# Reading a minibinder's interface with a TfoX domain

The binder covers a largely hydrophobic surface of the TfoX N-terminal domain-containing protein from Paracoccaceae, made of β-strands and bordered by helices and loops. The 66-residue starting design lays its first helix across this surface and pairs a strand with the target's sheet.

Target sequence: MFGGVAFLLAGNMLCGVHKNGAMYRVGQDNEGLALALDGVVPMAFTGRRMGGFVDVSPDALENDQTRAQLLQLAQGFVATLPAK

Starting binder: SIYKIALKIIEDIAILRHGEFSLIIIPPSPSLSKKPMTIRINKNMTIEEFRNLYNKILERQKKALQ

Backbone model:
Amino acid sequence: MFGGVAFLLAGNMLCGVHKNGAMYRVGQDNEGLALALDGVVPMAFTGRRMGGFVDVSPDALENDQTRAQLLQLAQGFVATLPAK
Amino acid sequence: SIYKIALKIIEDIAILRHGEFSLIIIPPSPSLSKKPMTIRINKNMTIEEFRNLYNKILERQKKALQ
Repeated sequence: MFGGVAFLLAGNMLCGVHKNGAMYRVGQDNEGLALALDGVVPMAFTGRRMGGFVDVSPDALENDQTRAQLLQLAQGFVATLPAK
Repeated sequence: SIYKIALKIIEDIAILRHGEFSLIIIPPSPSLSKKPMTIRINKNMTIEEFRNLYNKILERQKKALQ
């Protein structure tokens, strides 16, 4: 992916921003909560669903509450992972 | 723009203040031969300091495209 920003927590992917929106690593247990937010869909990479990742539209990213909820879910999951 | 959205996420992360965060800024083109730039975010750095560093890196990338 060219032209973007990736955020890592202790070396583990947390979220990323690109020209078509953002992706958040919320974890499989949090995926349902994330998908309930407007503009949030399951992440599909090369036609295969990436469990525990969600894609977020640019319009949804303008909503401060949506970003805060997504970050809380992602941080809550990624913080449980071993540091890299 | 994606860089403005990234700034909003930086501010969101500063509010959480958990652990050590890193930013990897991916250049818009691989033909520039520049590697992704990494910024370590620690609890001792203010939001304003992160914003200033982030903007300086973006300006350097813009000049490299010219």

All structures and binding effects described here are computed, and none is measured. Each round makes replacements in the binder and is compared with the baseline, the best design so far.

## The first helix and its neighbors

Round 1. Binder Ala6 and Tyr54 rest on target Val5, and binder Ser22 pairs its backbone with target Leu8. Does changing Ala6 to Arg, Ser22 to Gln and Tyr54 to Glu reduce binding?

Result: Yes, predicted binding falls. No reliable bound arrangement emerges. Charges near a hydrophobic valine may be costly, but no single replacement can be blamed.

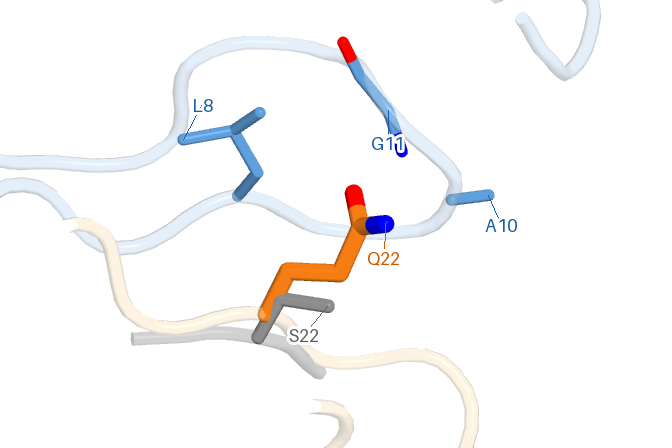
Ser22 to Gln near target Leu8, Ala10 and Gly11, with the old side chain gray, the new one orange and target residues blue. In every panel, a dashed line is a polar contact in that particular model; the discussion ignores those that don't recur across predictions.

Round 2. Binder Ile2 touches target Gly4, Val17, His18 and Lys19, while binder Phe21 touches target Leu9 and Leu14. How do Ile2 to Val and Phe21 to Trp look for binding?

Result: Unremarkable, with predicted binding about the same, so the baseline stays. Both keep their contacts, and the valine adds target Phe2 and the tryptophan target Leu71, without evident benefit.

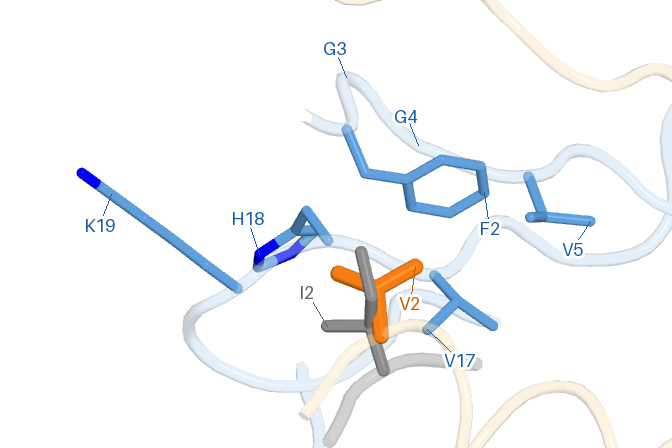
Ile2 to Val near target Phe2, Gly4, Val17, His18 and Lys19.

Round 3. Binder Asp12 forms a salt bridge with target Arg67, binder Ile13 meets target Phe7 and Leu71, and binder Phe21 meets target Leu9 and Leu14. Should I expect Asp12 to Trp, Ile13 to Met and Phe21 to Val to boost binding?

Result: No, expect a decline. The binder cannot be placed with confidence, so loss of the salt bridge is only one possible cause.

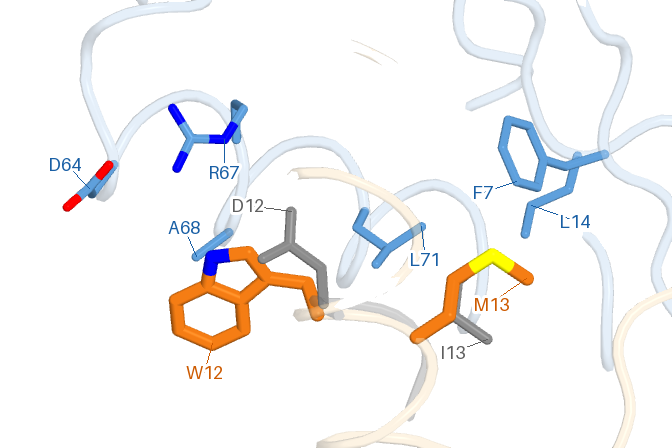
Ile13 to Met and Asp12 to Trp near target Phe7, Arg67 and Leu71.

Round 4. Binder Ile2 sits at the start of the first helix, against target Gly4, Val17, His18 and Lys19. Does Ile2 to Pro reduce binding?

Result: No, it increases predicted binding and enters the baseline. Proline keeps target Val17, His18 and Lys19. Binder Tyr3 now lies against target Gly3 and Gly4 and hydrogen-bonds to the latter's backbone, while binder Ile26 stops packing there. Proline's ring suits a helix's first turn and may steady this end.

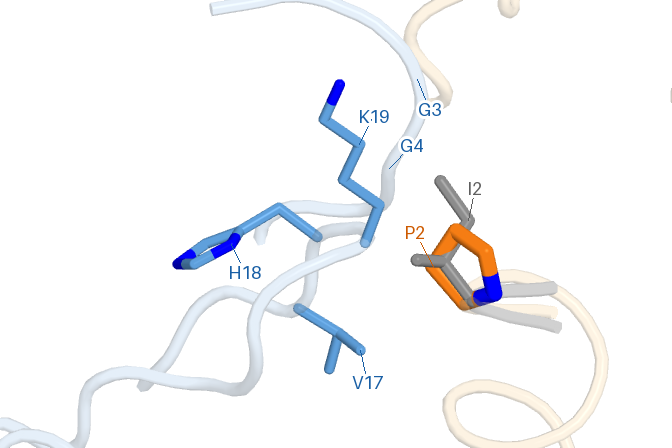
Ile2 to Pro near target Gly3, Gly4, Val17, His18 and Lys19.

Round 5. Binder Pro2 touches target Val17, His18 and Lys19, binder Glu20 pairs its backbone with target Ala10, and binder Tyr54 meets target Val5. How do Pro2 to Asn, Glu20 to Trp and Tyr54 to Trp look for binding?

Result: Poor; modelled binding deteriorates sharply. Binder Trp20 keeps the backbone bond and adds packing, but Asn2 and Trp54 only graze their partners, and binder Tyr3 leaves the target glycines. A loosened helix start may contribute.

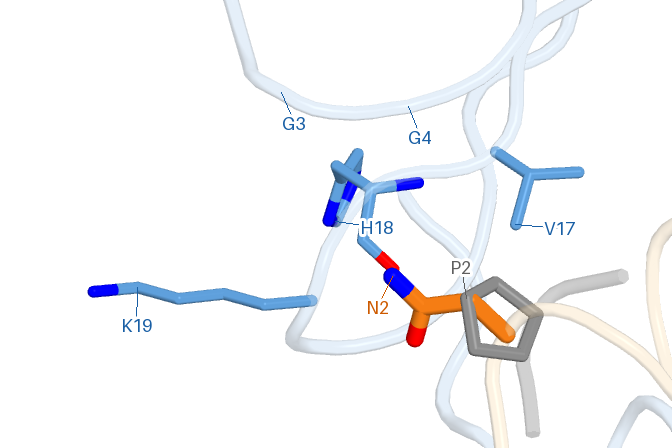
Pro2 to Asn near target Val17, His18 and Lys19.

Round 6. Binder Ile13, late in the first helix, lies against target Phe7 and Leu71. Should I expect Ile13 to Ser to boost binding?

Result: No, expect no real change, and the baseline keeps isoleucine. The small, polar serine only brushes target Leu71, suggesting that the packing here is dispensable.

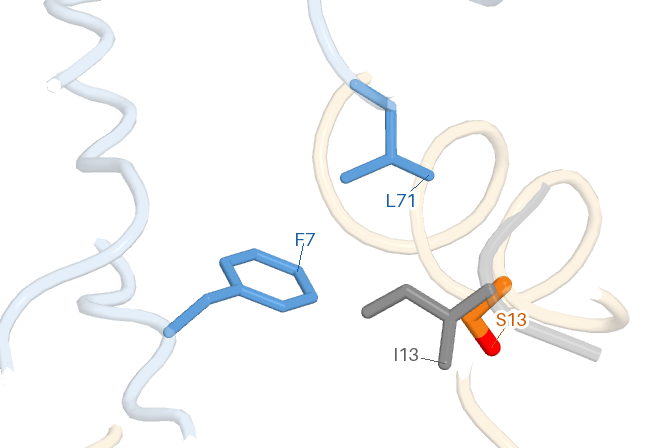
Ile13 to Ser near target Phe7 and Leu71.

Round 7. Binder Ile5 touches target Val17 and Leu61, while binder Arg17, in the loop after the helix, has no lasting target contact. Does changing Ile5 to Thr and Arg17 to Tyr reduce binding?

Result: No, computed binding increases, and both are carried forward. Threonine keeps the same partners, and tyrosine reaches target Leu9 and Gln75. Binder Leu16 gains target Gln72, binder Phe21 trades target Leu9 and Leu14 for Phe7, and binder Glu20 loses its backbone bond. The new aromatic contact plausibly helps, though its effect is not isolated.

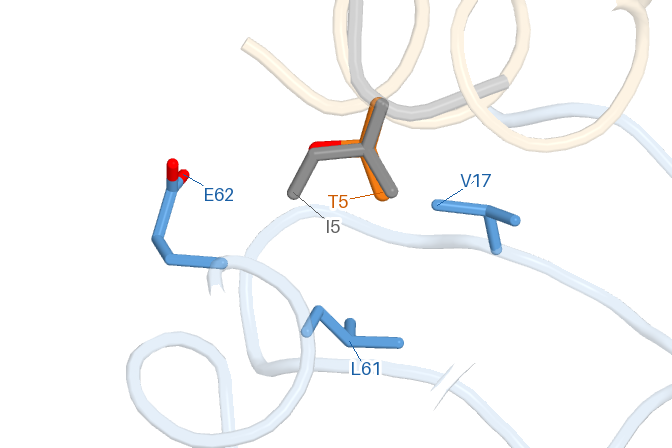
Ile5 to Thr near target Val17, Leu61 and Glu62.

## Around the target's N-terminal strand

Round 8. Binder Ile26 touches target Phe2 and pairs its backbone with target Gly4. In the following binder loop, Pro27 skims target Phe2 and Gly3, and Ser29 has no stable partner. How do Ile26 to Thr, Pro27 to Tyr and Ser29 to Ile look for binding?

Result: Poor; predicted binding drops steeply. The threonine adds a hydrogen bond to target Gly4, which the tyrosine also touches, but packing against target Phe2 disappears. Binder Pro2 also loses target Val17 and His18. The added polar contact may be a poor trade for hydrophobic cover.

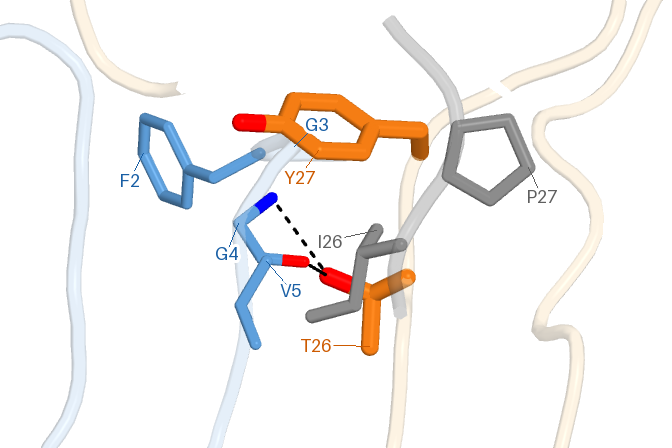
Ile26 to Thr and Pro27 to Tyr near target Phe2, Gly3 and Gly4.

Round 9. Binder Tyr54 reaches target Val5 from the second helix. Should I expect Tyr54 to Phe to boost binding?

Result: No, expect a decline. The ring still meets target Val5 without its hydroxyl, so the contacts do not explain the loss.

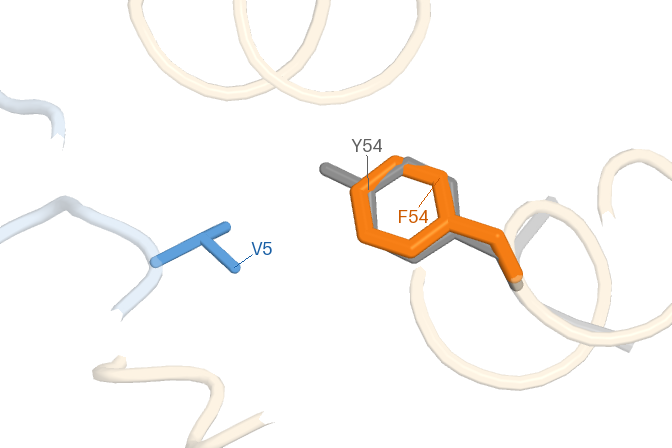
Tyr54 to Phe near target Val5.

Round 10. Binder Pro2 meets target Val17, His18 and Lys19, binder Ile9 meets target Phe7 and Cys15, and binder Leu23 meets target Val5 and Phe7. Does changing Pro2 to Asp, Ile9 to Phe and Leu23 to Phe reduce binding?

Result: Yes, the predicted reduction is large. Binder Phe23 keeps its partners, and binder Phe9 adds target Ala22, Tyr24, Leu61 and Arg67. However, the aspartate hardly reaches the target and binder Tyr3 loses packing, which may outweigh those additions.

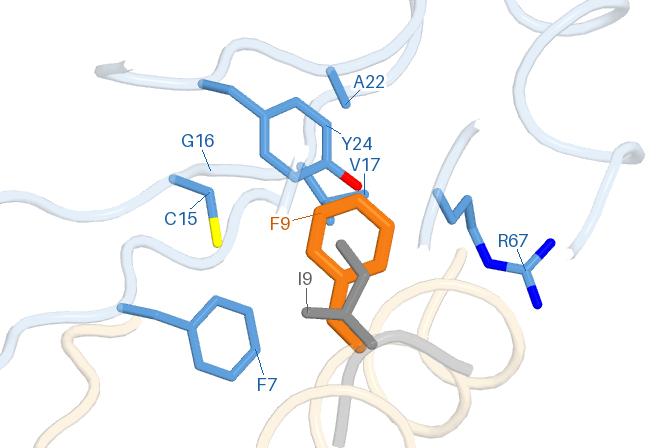
Ile9 to Phe near target Phe7, Cys15, Ala22, Tyr24 and Arg67.

Round 11. Binder Pro2 rests on target Val17, His18 and Lys19, while binder Ser29 has no regular contact. How do Pro2 to Gln and Ser29 to Phe look for binding?

Result: Poor; computed binding is far weaker. Glutamine keeps proline's partners and phenylalanine finds none, but binder Tyr3 stops packing against target Gly3, Gly4 and Val5. This hints that proline's backbone shape matters beyond what it touches.

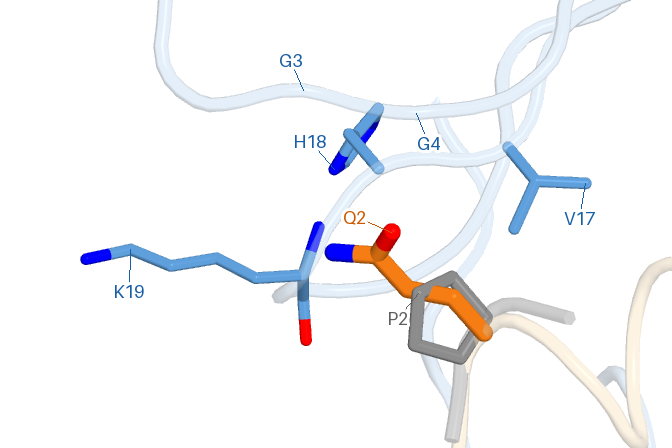
Pro2 to Gln near target Gly3, Gly4, Val17, His18 and Lys19.

## Both ends of the first helix

Round 12. Binder Ala14, toward the helix's far end, makes no consistent target contact. Should I expect Ala14 to Met to boost binding?

Result: Yes, a boost is predicted, and Met14 joins the baseline. It has no lasting target contact either. Binder Ala6 gains target Val17 while some packing elsewhere lapses, leaving no clear explanation. Methionine might support the binder's own fold.

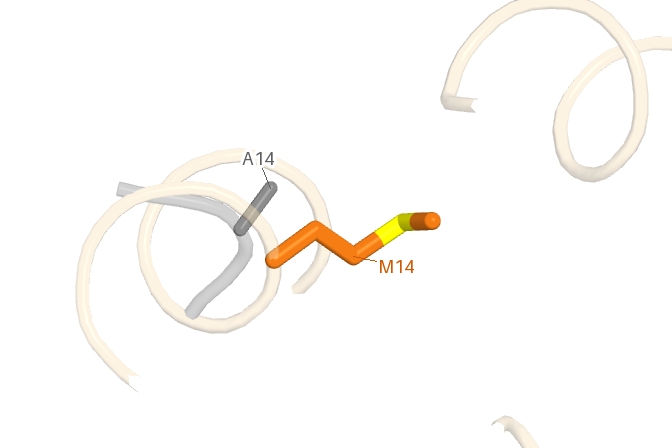
Ala14 to Met, with no target residue near enough to draw.

Round 13. Binder Pro2 still lies against target Val17, His18 and Lys19. Does Pro2 to Asp alone reduce binding?

Result: Yes, it greatly reduces predicted binding. Aspartate retains only target His18, and binder Tyr3 loses its packing and hydrogen bond at the target glycines. A charged group probably suits target Val17 less well than proline's rigid, nonpolar ring.

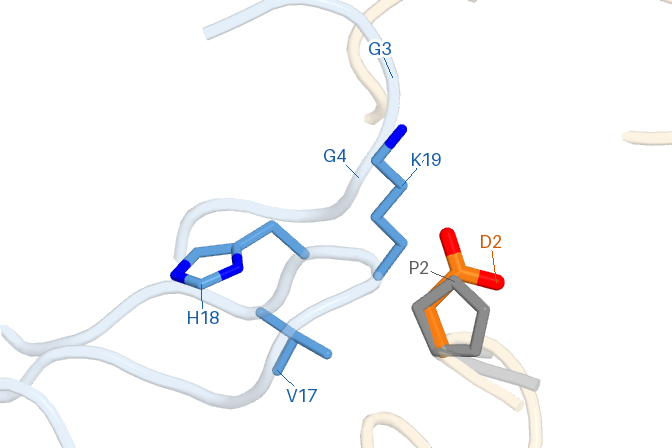
Pro2 to Asp near target Gly3, Gly4, Val17, His18 and Lys19.

## The paired strand and the helices beside it

Round 14. Binder Ile24 pairs its backbone with target Ala6 and leans on target Leu8. How does Ile24 to Val look for binding?

Result: Poor; modelled binding deteriorates severely. The backbone bond survives, but contact with target Leu8 goes, and binder Ile26 loses target Met1. Valine, one carbon smaller, seems too short to reach the leucine.

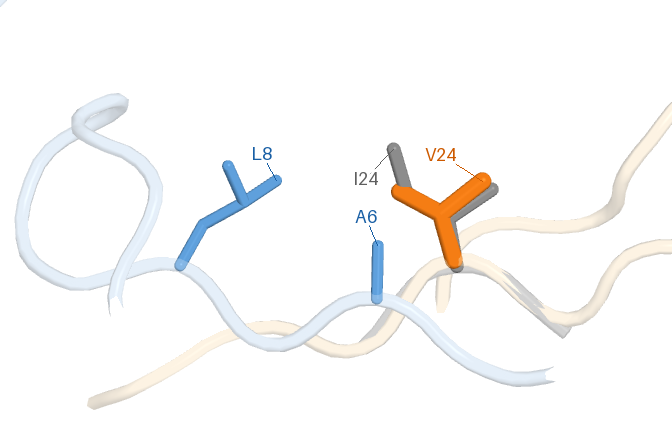
Ile24 to Val near target Ala6 and Leu8.

Round 15. Binder Leu23 touches target Val5 and Phe7. In the binder's second helix, Phe50 has no stable target contact and Tyr54 now only grazes target Val5. Should I expect Leu23 to Ile, Phe50 to Val and Tyr54 to Phe to boost binding?

Result: Yes, a boost is expected, and all three enter the baseline. Binder Ile23 keeps only target Phe7, binder Phe54 settles on target Val5, and binder Val50 finds no partner. Isoleucine's preference for strands or a repacked core may help. Since Tyr54 to Phe alone fares worse in round 9, context appears to matter. The gain comes despite binder Tyr3 losing target Gly3 and its hydrogen bond to target Gly4.

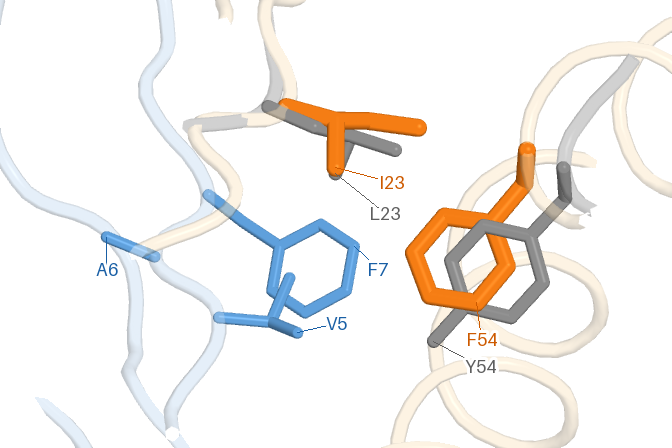
Leu23 to Ile and Tyr54 to Phe near target Val5, Ala6 and Phe7.

Round 16. Binder Pro2 contacts target Val17, His18 and Lys19, and binder Ile25 skims target Gly4. Does changing Pro2 to Ile and Ile25 to Gly reduce binding?

Result: Yes, computed binding falls. The new isoleucine adds target Gly3 and Gly4, while the glycine makes only faint contact. Binder Tyr3, Thr5 and Ile9 lose target Val5, Leu61 and Val17, respectively. Either replacement could make the backbone too flexible.

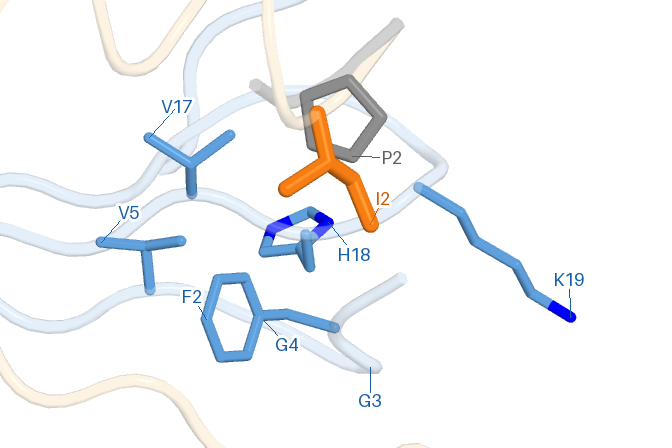
Pro2 to Ile near target Gly3, Gly4, Val17, His18 and Lys19.

Round 17. Binder Thr5 sits against target Val17 and Leu61. How does Thr5 to Val look for binding?

Result: Unremarkable, with predicted binding essentially unchanged, so threonine stays. The similarly shaped valine keeps both partners, suggesting that the hydroxyl is optional. Contacts shift elsewhere, including a new salt bridge from binder Lys8 to target Glu62, with no net gain.

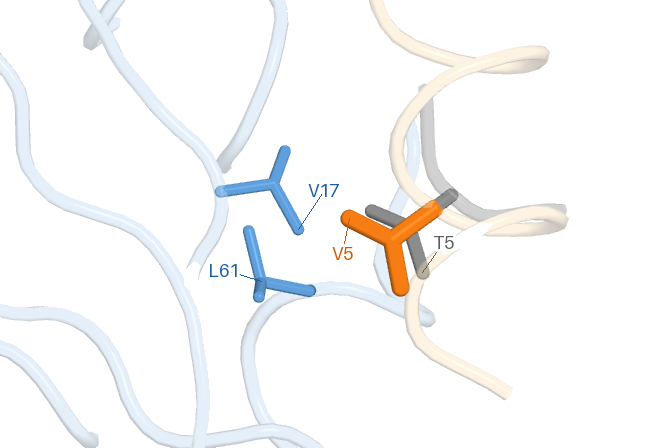
Thr5 to Val near target Val17 and Leu61.

Round 18. Binder Ala6 faces target Val5, and binder Ser22 pairs its backbone with target Leu8. Should I expect Ala6 to Phe and Ser22 to Phe to boost binding?

Result: No, expect a decline. The backbone pairing holds and binder Phe6 adds target Phe2 and Phe7, but binder Pro2 loses target Val17 and His18. The bulky ring at position 6 may wedge the helix start away.

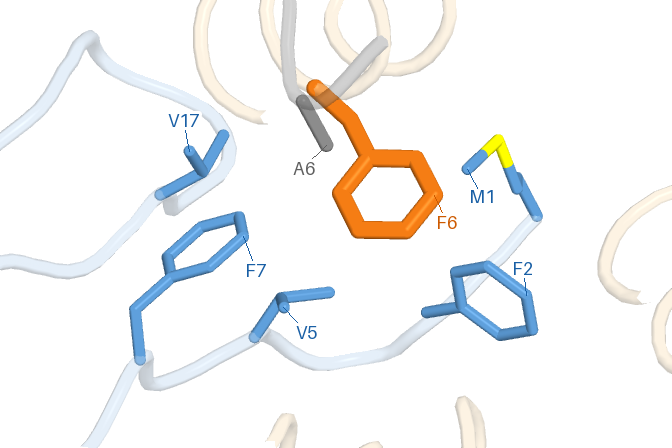
Ala6 to Phe near target Phe2, Val5 and Phe7.

Round 19. Binder Ile25, in the paired strand, scarcely reaches target Gly4. Does Ile25 to Val reduce binding?

Result: No, predicted binding holds, and the baseline is unchanged. Although contacts shift around the helix start, valine is just as peripheral and probably supports the strand equally well.

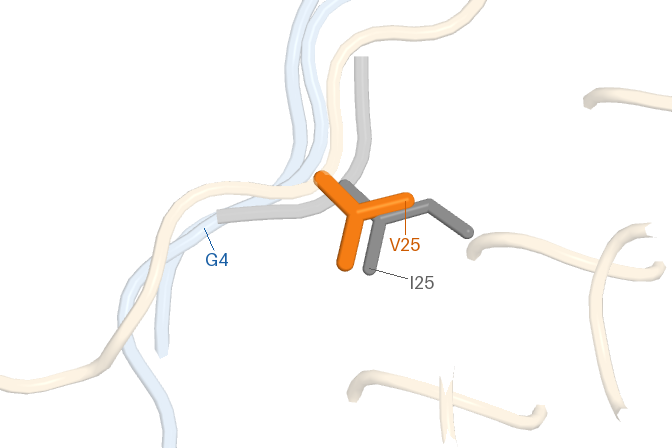
Ile25 to Val near target Gly4.

## The whole interface

The best design comes from round 15 and is predicted to bind far better than the start, with a confidently modelled interface. It carries Ile2 to Pro, Ile5 to Thr, Ala14 to Met, Arg17 to Tyr, Leu23 to Ile, Phe50 to Val and Tyr54 to Phe.

Final binder: SPYKTALKIIEDIMILYHGEFSIIIIPPSPSLSKKPMTIRINKNMTIEEVRNLFNKILERQKKALQ

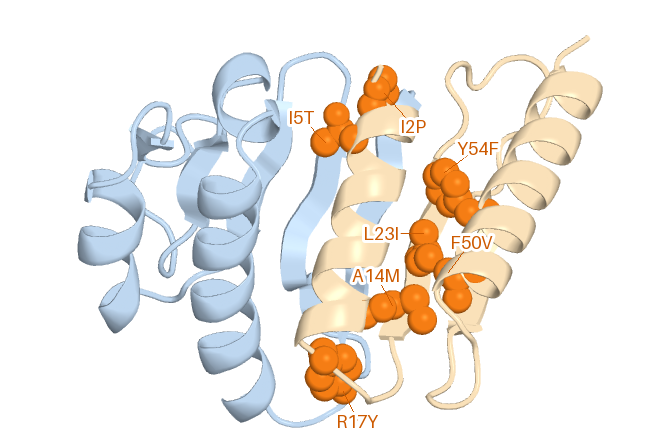
The final complex, with the target pale blue, the binder pale orange and side chains that differ from the start as orange spheres.

The predictions most clearly favor proline at binder position 2, against target Val17, His18 and Lys19, and isoleucine at binder position 24, long enough to reach target Leu8. They also favor methionine at position 14, apparently for indirect reasons.

The favored design pairs the backbones of binder residues 22, 24, 26 and 27 with the target's strand. It covers target Phe7 with hydrophobic side chains at binder positions 9, 10, 21 and 23, and target Phe2 with binder Ile26. A small residue at binder position 6, aspartate at 12 opposite target Arg67 and tyrosine at 17 also look useful, though that evidence comes from combined replacements. The preferred aromatic at 54, beside target Val5, seems to depend on its surroundings. Binder positions 5 and 25 tolerate valine, and 13 tolerates serine.

The predictions argue against replacing binder Pro2, especially with a polar or charged residue, and against shortening binder Ile24. More tentatively, they disfavor charge or extra bulk beside target Val5. Added contacts tend not to improve predicted binding when the helix start loses its own.